The target was the CRISPR-associated endonuclease Cas2 from Bacteroides.

Target sequence: MYILITYDVDTTSKEGVRRLRCVAKACMDYGQRVQNSVFECKVTEAQYCLLKERIKSLIDMSLDSIRFYVLSKNENNRVEVVGVETAYKINDALII

Starting nanobody, numbered sequentially rather than by an antibody scheme: QVQLQESGGGLVQPGGSLTLSCAASGYEYQVISMGWFRQAPGKENEGVAAILVVIGAPTYADSVKGRFTISRDNAKDTVYLRMNSLKPEDTAIYYCASREIDFGGGGEYQYWGQGTQVTVSS

A model of the two together, with the target as the first chain:
Amino acid sequence: MYILITYDVDTTSKEGVRRLRCVAKACMDYGQRVQNSVFECKVTEAQYCLLKERIKSLIDMSLDSIRFYVLSKNENNRVEVVGVETAYKINDALII
Amino acid sequence: QVQLQESGGGLVQPGGSLTLSCAASGYEYQVISMGWFRQAPGKENEGVAAILVVIGAPTYADSVKGRFTISRDNAKDTVYLRMNSLKPEDTAIYYCASREIDFGGGGEYQYWGQGTQVTVSS
């Protein structure tokens, strides 16, 4: 499975910076950091489940937002959201 | 067969502007990223700008931030590089590159165009 991960976190606090570092380290076990808060991962279904649970334990569920873009070869993509549900432009042509 | 065709290169004076385009075709799978690289005489190939197609997120080399803008027309499979405030050090052959969803392709970018020359000279 190919996963694009975006992490919305407030890095004006030391706690936010620490959470971003921890999430980045977790994602880079399966891929690479392509932007400060954006990661690409290649995982099995089992690894994806484990990664989601690890990230849930690292973020602040009341402050942070994580989007998991599960990509397919045929552009039949899905998005899973963890944490605060923020208005990412879901109807943007690139996401939809 | 994947094909990338650059256009829009040329000779421009310092402070001028150019827009490069790259027409892409022949992908079998979802395109993950497209970008621009350049090679100046006597220098190694360097990344200039890239776009993550799914989220539309651009990335720029520090040397071009604020002067260059990458964009993509999803309907046409075309990527653009608008270059403003050009300097002599921007003189290079500019290459379009792209990557399909195959994370394990040799190097990060799998497909490359032939390049287009950009020359910034008074």

All structures and binding changes here were predicted by a model, and none were measured in the lab.

The first mutant combined V53W and P58S in CDR2, and put simply, it was predicted to stick to the target far less tightly. V53 had no steady contact, while the backbone of P58 hydrogen-bonded to target Q35. The model could not place the mutant with confidence. The bulky tryptophan or the loss of proline's rigidity may have disturbed the loop, but the two were not separated.

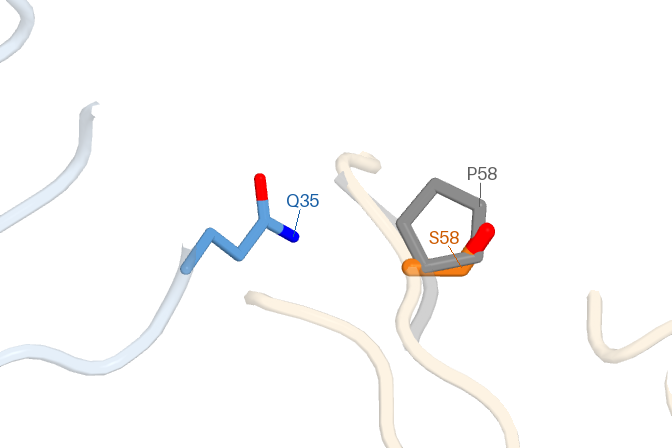
P58S beside target Q35, overlaid on the earlier pose, with the old side chain gray, the new one orange and target residues blue. Only one of the repeated predictions is pictured each time, with dashes for its possible hydrogen bonds; the discussion ignores those that don't recur across predictions.

Introducing I101M into CDR3 lowered the predicted affinity. The isoleucine lay against target Y2, L71, S72 and K73, and methionine kept the first three but lost K73. Both are hydrophobic, so the compact, branched shape probably suited this patch better than a flexible chain did.

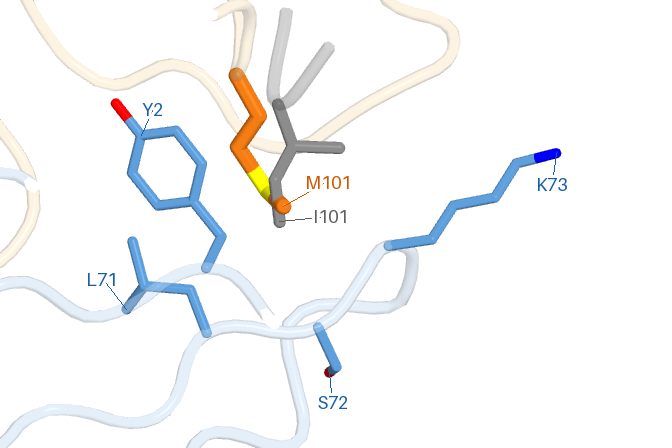
I101M with target Y2, L71, S72 and K73.

From what the model said, I32F in CDR1 likely diminished binding severely. The binder's I32 rested on target Y2, and with phenylalanine there no reliable complex emerged. I'd infer that the space beside that tyrosine was too tight for a second ring.

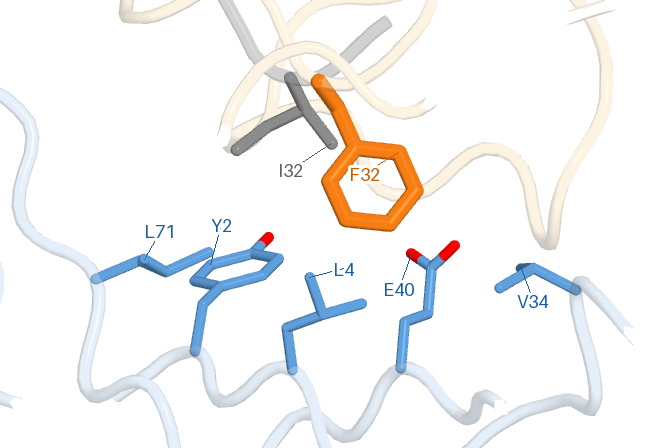
I32F with target Y2, L4, V34, E40 and L71.

With V53W and I55N in CDR2 and F103M in CDR3, the predicted interface was far worse than that of the working design, still the starting sequence. I55 had sat against target L4, V38 and Y69, while F103 only grazed target Y2 and K42. The mutant had no dependable pose. A polar asparagine on a hydrophobic patch was a plausible cause, though V53W had also been in the first mutant.

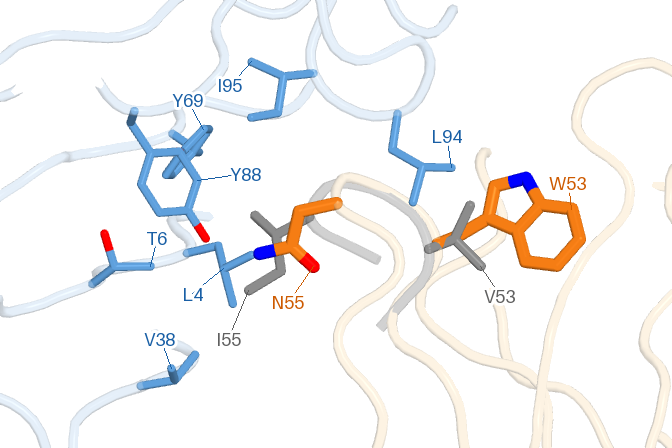
I55N and V53W overlaid on the earlier pose, near target L4, T6, V38 and Y69.

If I had to sum up the prediction for R99H in CDR3, it would be much worse. R99 formed a salt bridge with target E40, and the histidine version could not be docked convincingly. Histidine is shorter and mostly uncharged at neutral pH, so it probably could not maintain that pairing.

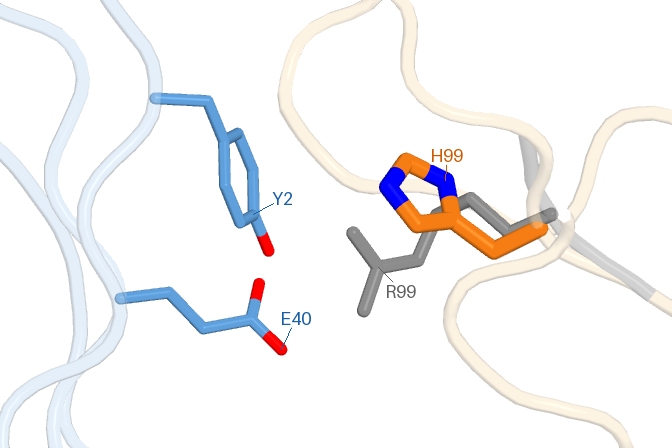
R99H overlaid on the earlier pose, with target Y2 and E40.

Put simply, I55L made the binder stick far less tightly in the model. No trustworthy pose remained to show what became of the contacts with target L4, V38 and Y69. Leucine differs from isoleucine only in where it branches, which suggested that this CDR2 position needed a particular shape as well as hydrophobicity.

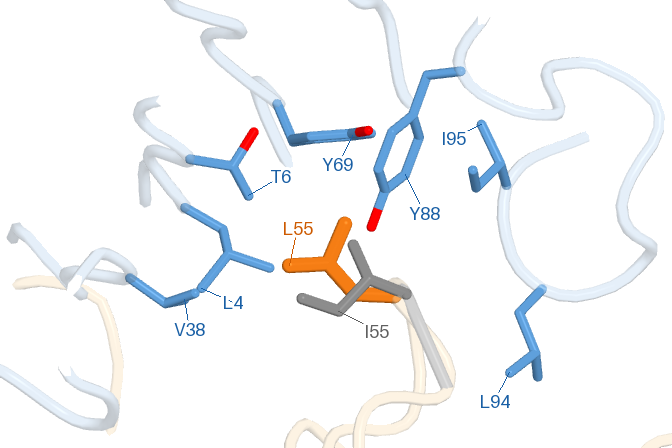
I55L overlaid on the earlier pose, near target L4, T6, V38 and Y69.

Introducing G105V into CDR3 raised the predicted affinity. The glycine had no consistent contact, whereas valine reached target Y2, Q32, E40 and K42, presumably covering surface that had been left bare. Binder D102 also gained a salt bridge to target K73, and the G106 backbone a hydrogen bond to target E40, although I55 lost touch with target V38. This became the working design.

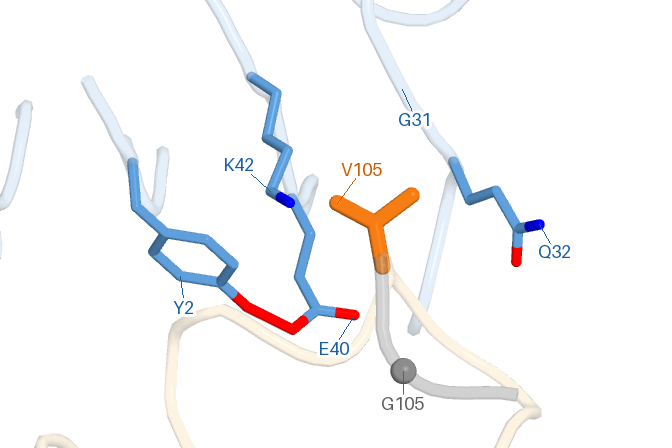
G105V with target Y2, G31, Q32, E40 and K42, the old binder overlaid on the new pose.

According to the model, Y29N in CDR1 with F103E and G107F in CDR3 likely enhanced binding. N29 leaned on target K73 as the tyrosine had. F103 had by then no steady contact, but E103 lay along K73 and formed a salt bridge with it. G107 had only brushed target Q32, while F107 spread across target Y2, G31, Q32, E40, C41 and K42.

The surrounding loop changed partners too. D102 moved its salt bridge from target K73 to K42, the backbones of G104 and G106 hydrogen-bonded to K42, and V105 gave up target Q32 and K42. The broad aromatic contact and an acid for each lysine both made chemical sense, but no substitution could be credited alone. All three were carried forward.

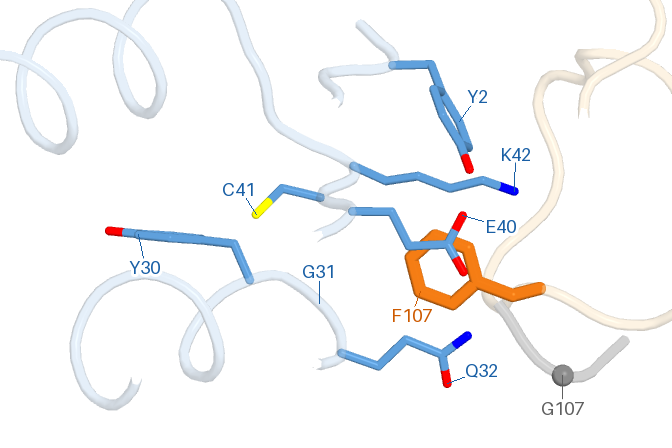
G107F with target Y2, Y30, G31, Q32, E40, C41 and K42, the old binder overlaid on the new pose.

The modelled interface for I32W, D102R and F107K was far worse than the working design's, and the binder's placement was uncertain. Each change had a possible cost. Tryptophan put a large ring where I32 met target Y2, arginine replaced the acid paired with target K42, and lysine swapped the broad F107 contact for another positive charge near K42.

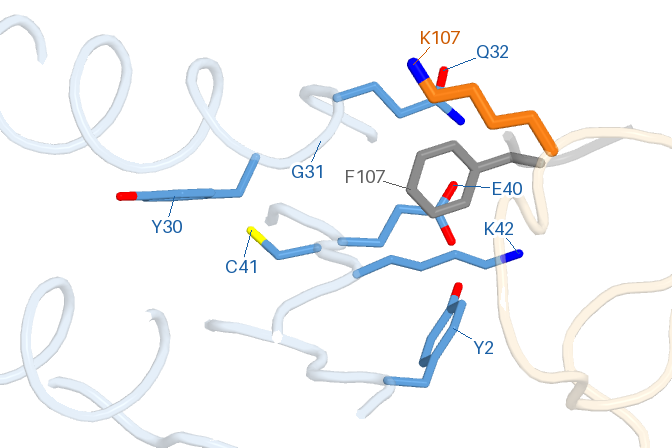
F107K overlaid on the earlier pose, with target Y2, G31, Q32, E40, C41 and K42.

My summary of the prediction for I55F, R99H and G104V would be much worse. Beforehand, I55 touched target Y69, R99 had a hydrogen bond to target Y2 alongside its E40 salt bridge, and the G104 backbone bonded to target K42. Afterwards the model found no convincing arrangement. R99H had done this alone, so little could be learned about the other two.

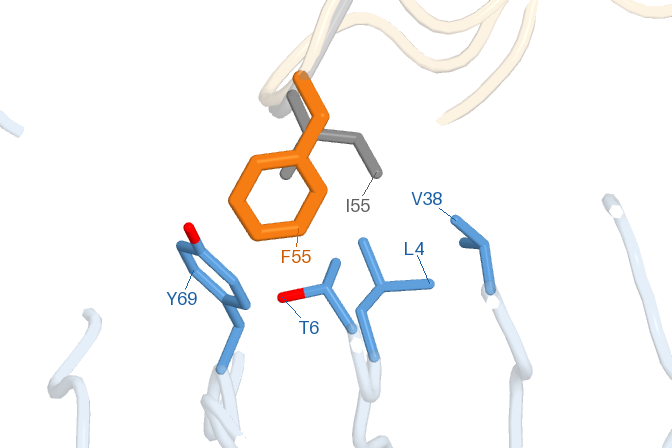
I55F overlaid on the earlier pose, with target L4, T6, V38 and Y69.

Put simply, V54P with A57V in CDR2 was predicted to make the binder stick more tightly. Proline kept the valine's contact with target L71 and added L4. V57 only skimmed target Q35 and V38, much as alanine had skimmed Q35, and binder T59 gained packing against Q35. Proline may have both stiffened the loop and fitted between the two leucines. The pair joined the working design.

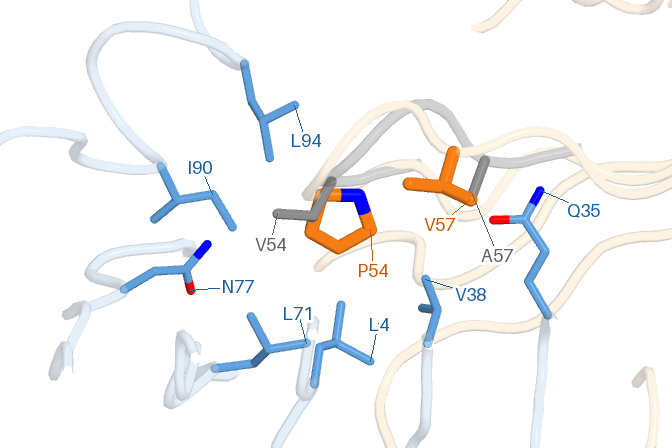
V54P and A57V near target L4, Q35, V38, L71 and N77.

Introducing P58V and R99K left the predicted affinity about the same. V58 kept the hydrogen bond to target Q35, which needs only the backbone. K99 lost the hydrogen bond to target Y2 but retained the E40 salt bridge. Set beside R99H, this suggested that a long, positive side chain was what mattered. Neither substitution was kept.

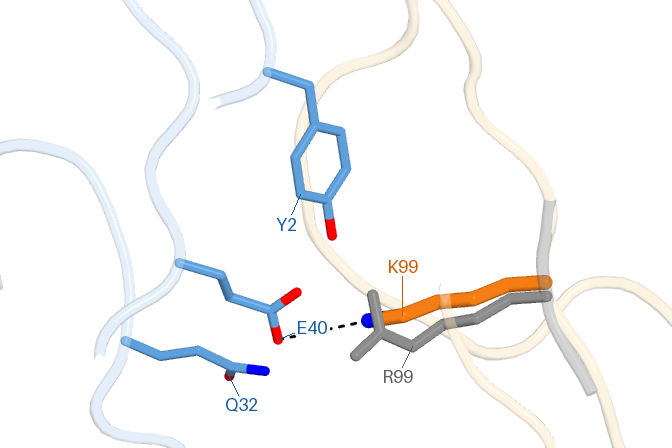
R99K with target Y2, Q32 and E40.

Going by the model, P54A likely diminished binding. Alanine still touched target L71 but not L4. Binder I101 also lost target Y2, while Q30 gained packing on target K73. This isolated position 54 and supported the idea that proline's ring, through its reach or its rigidity, was contributing.

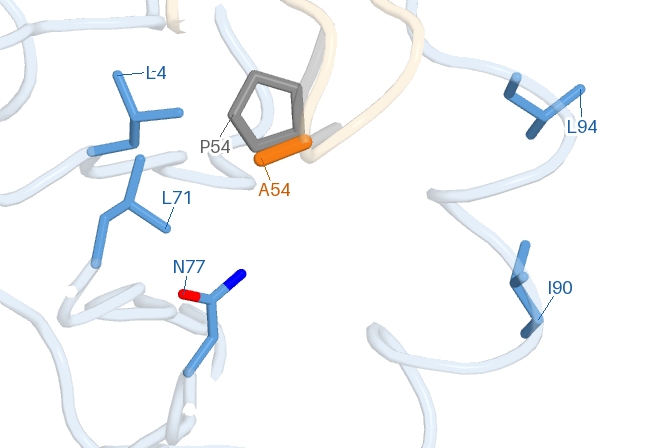
P54A with target L4, L71, N77, I90 and L94.

For L52F in CDR2 with Y109W in CDR3, the computed interface was worse than the working design's. F52 kept the leucine's contacts with target L4 and V34 and added E40, while R99 lost its hydrogen bond to target Y2. Neither residue at 109 made steady contact. The larger ring may have crowded the area where R99 met E40.

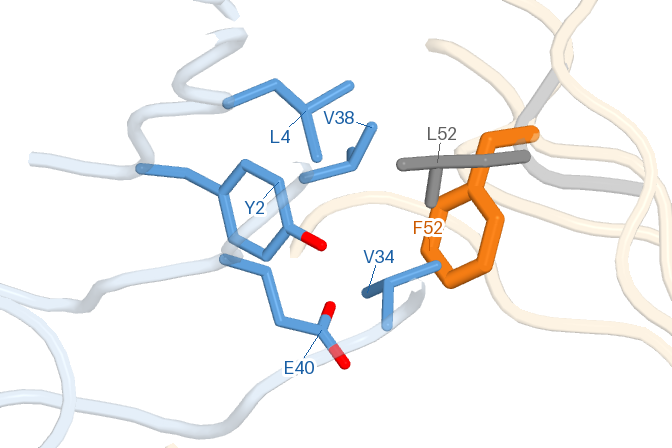
L52F with target Y2, L4, V34, V38 and E40.

In a word, the prediction for P54V, I101L and E103F was worse. V54 lost target L4, and L101 kept all four of the isoleucine's partners. F103 touched target M1 and K73 but could not form the salt bridge. D102 gained a backbone hydrogen bond to target K42, but Q30 lost its backbone bond to target K73, I55 its contact with target L4, and R99 its bond to target Y2. The two reversions were my main suspects, though neither was isolated.

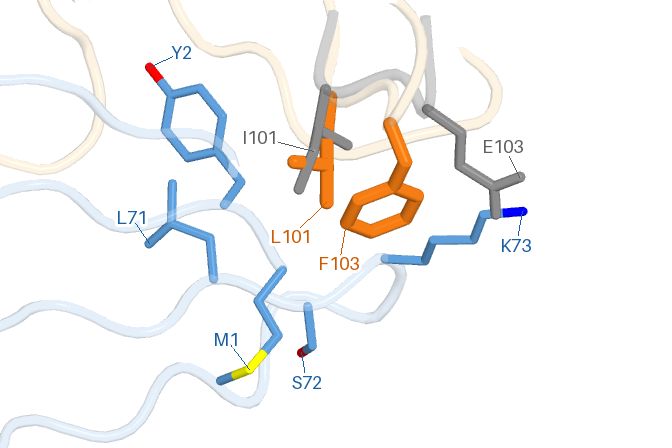
I101L and E103F with target M1, Y2, L71, S72 and K73.

Put simply, L52F, P58R and Y109W together left the binder sticking about as before in the model. F52 touched target L4 and V34, this time without E40. R58 kept the backbone bond to target Q35, W109 stayed out of steady contact, and both R99 and I101 lost target Y2. Adding P58R seemed to offset the earlier pair's penalty, but its contacts did not show how. The working design stayed unchanged.

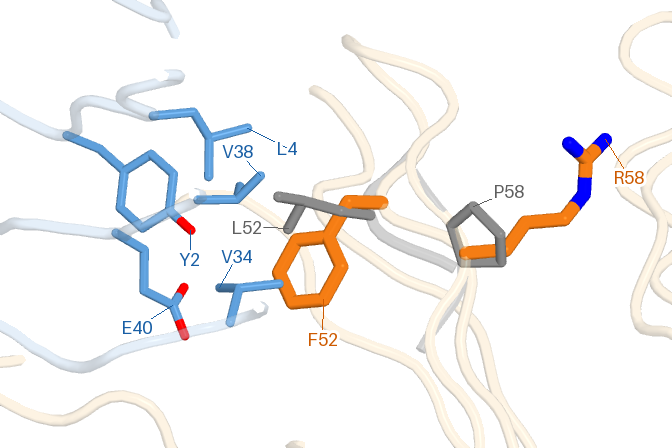
L52F and P58R, with target Y2, L4, V34, V38 and E40.

Introducing P54K, G56L and F107P lowered the predicted affinity sharply and left the pose unresolved. Lysine put a charge where P54 had met target L4 and L71, and proline removed the aromatic ring that spanned six target residues. G56 had no steady contact, but leucine may have strained the CDR2 turn. Any of these could have been responsible.

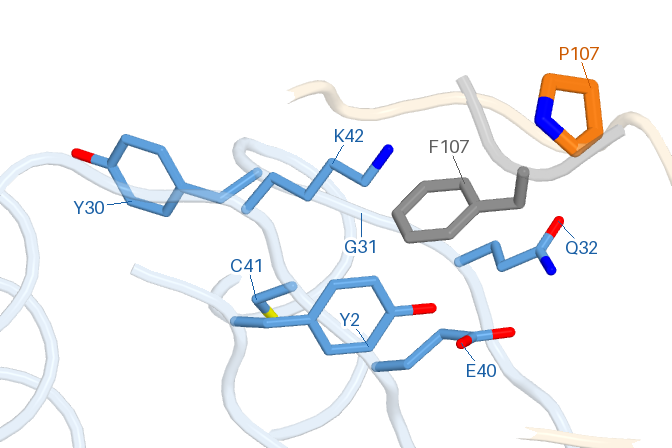
F107P overlaid on the earlier pose, with target Y2, G31, Q32, E40, C41 and K42.

The model indicated that L52F alone likely diminished binding. Again the ring added target E40 to L4 and V34, and R99 lost its hydrogen bond to target Y2. That bond had also vanished in neutral mutants, so crowding at E40 seemed the better explanation. It fitted all three F52 mutants, since only the neutral one lacked that contact.

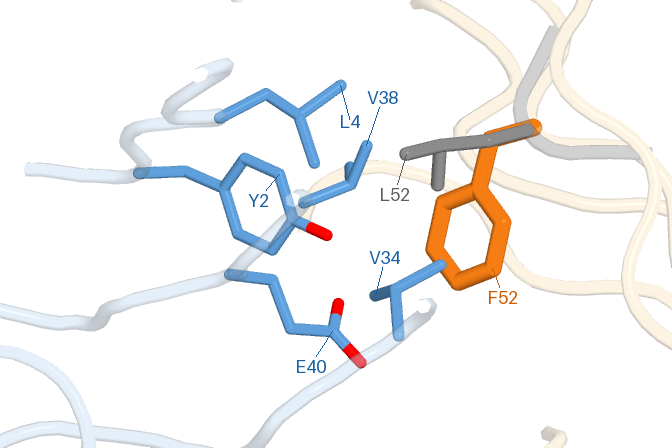
L52F with target Y2, L4, V34, V38 and E40.

The predicted interface for I32K with F107L was far worse than the working design's, with no reliable pose. Both original residues had touched target Y2. Lysine brought a charge to that hydrophobic contact, and leucine probably could not cover the surface phenylalanine had, but their effects could not be told apart.

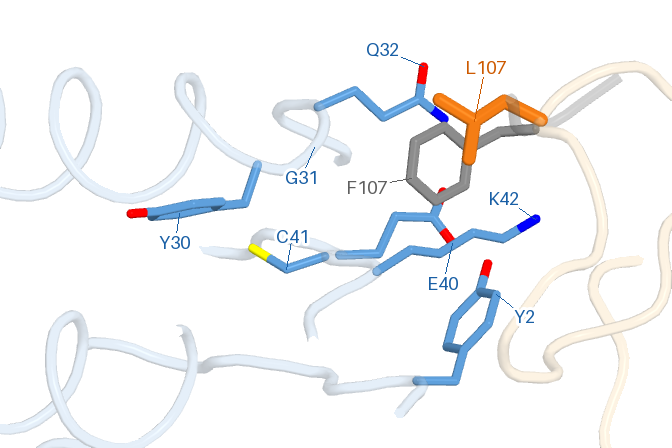
F107L overlaid on the earlier pose, with target Y2, G31, Q32, E40, C41 and K42.

The best design overall carried Y29N, V54P, A57V, F103E, G105V and G107F. It was predicted to bind far better than the starting nanobody, and the model was confident in its interface.

Final sequence: QVQLQESGGGLVQPGGSLTLSCAASGYENQVISMGWFRQAPGKENEGVAAILVPIGVPTYADSVKGRFTISRDNAKDTVYLRMNSLKPEDTAIYYCASREIDEGVGFEYQYWGQGTQVTVSS

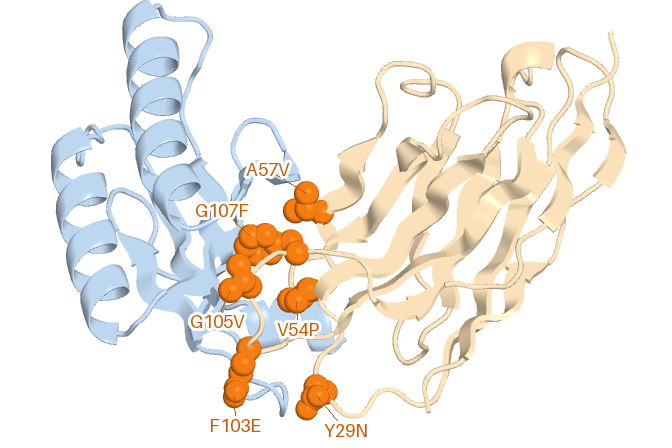
The final complex, with the target pale blue, the binder pale orange and the side chains changed from the start as orange spheres.

The predictions favored closely fitted hydrophobic side chains on the strand surface formed by target Y2, L4, V34 and Y69, and on the adjoining L71. That meant isoleucine at binder positions 32, 55 and 101, leucine at 52 and proline at 54. In CDR3 they favored valine over glycine at 105, and designs with phenylalanine at 107 covering the patch from target G31 and Q32 to K42.

Around that core, the model preferred complementary charges: arginine or lysine at 99 for target E40, and acids at 102 and 103 for target K42 and K73. Hydrogen bonds completed the interface, from binder Q30 to target S72, K73 and N77, from the backbone at 58 to target Q35, and from glycines 104 and 106 to target K42. Position 58 accepted valine or arginine in the combinations tried.

The clearest things to avoid were aromatic rings at 32 and 52, histidine at 99, alanine at 54, and even conservative swaps such as I55L and I101M. Tryptophan at 53 and replacements for F107 also came with large predicted losses, though only ever alongside other substitutions.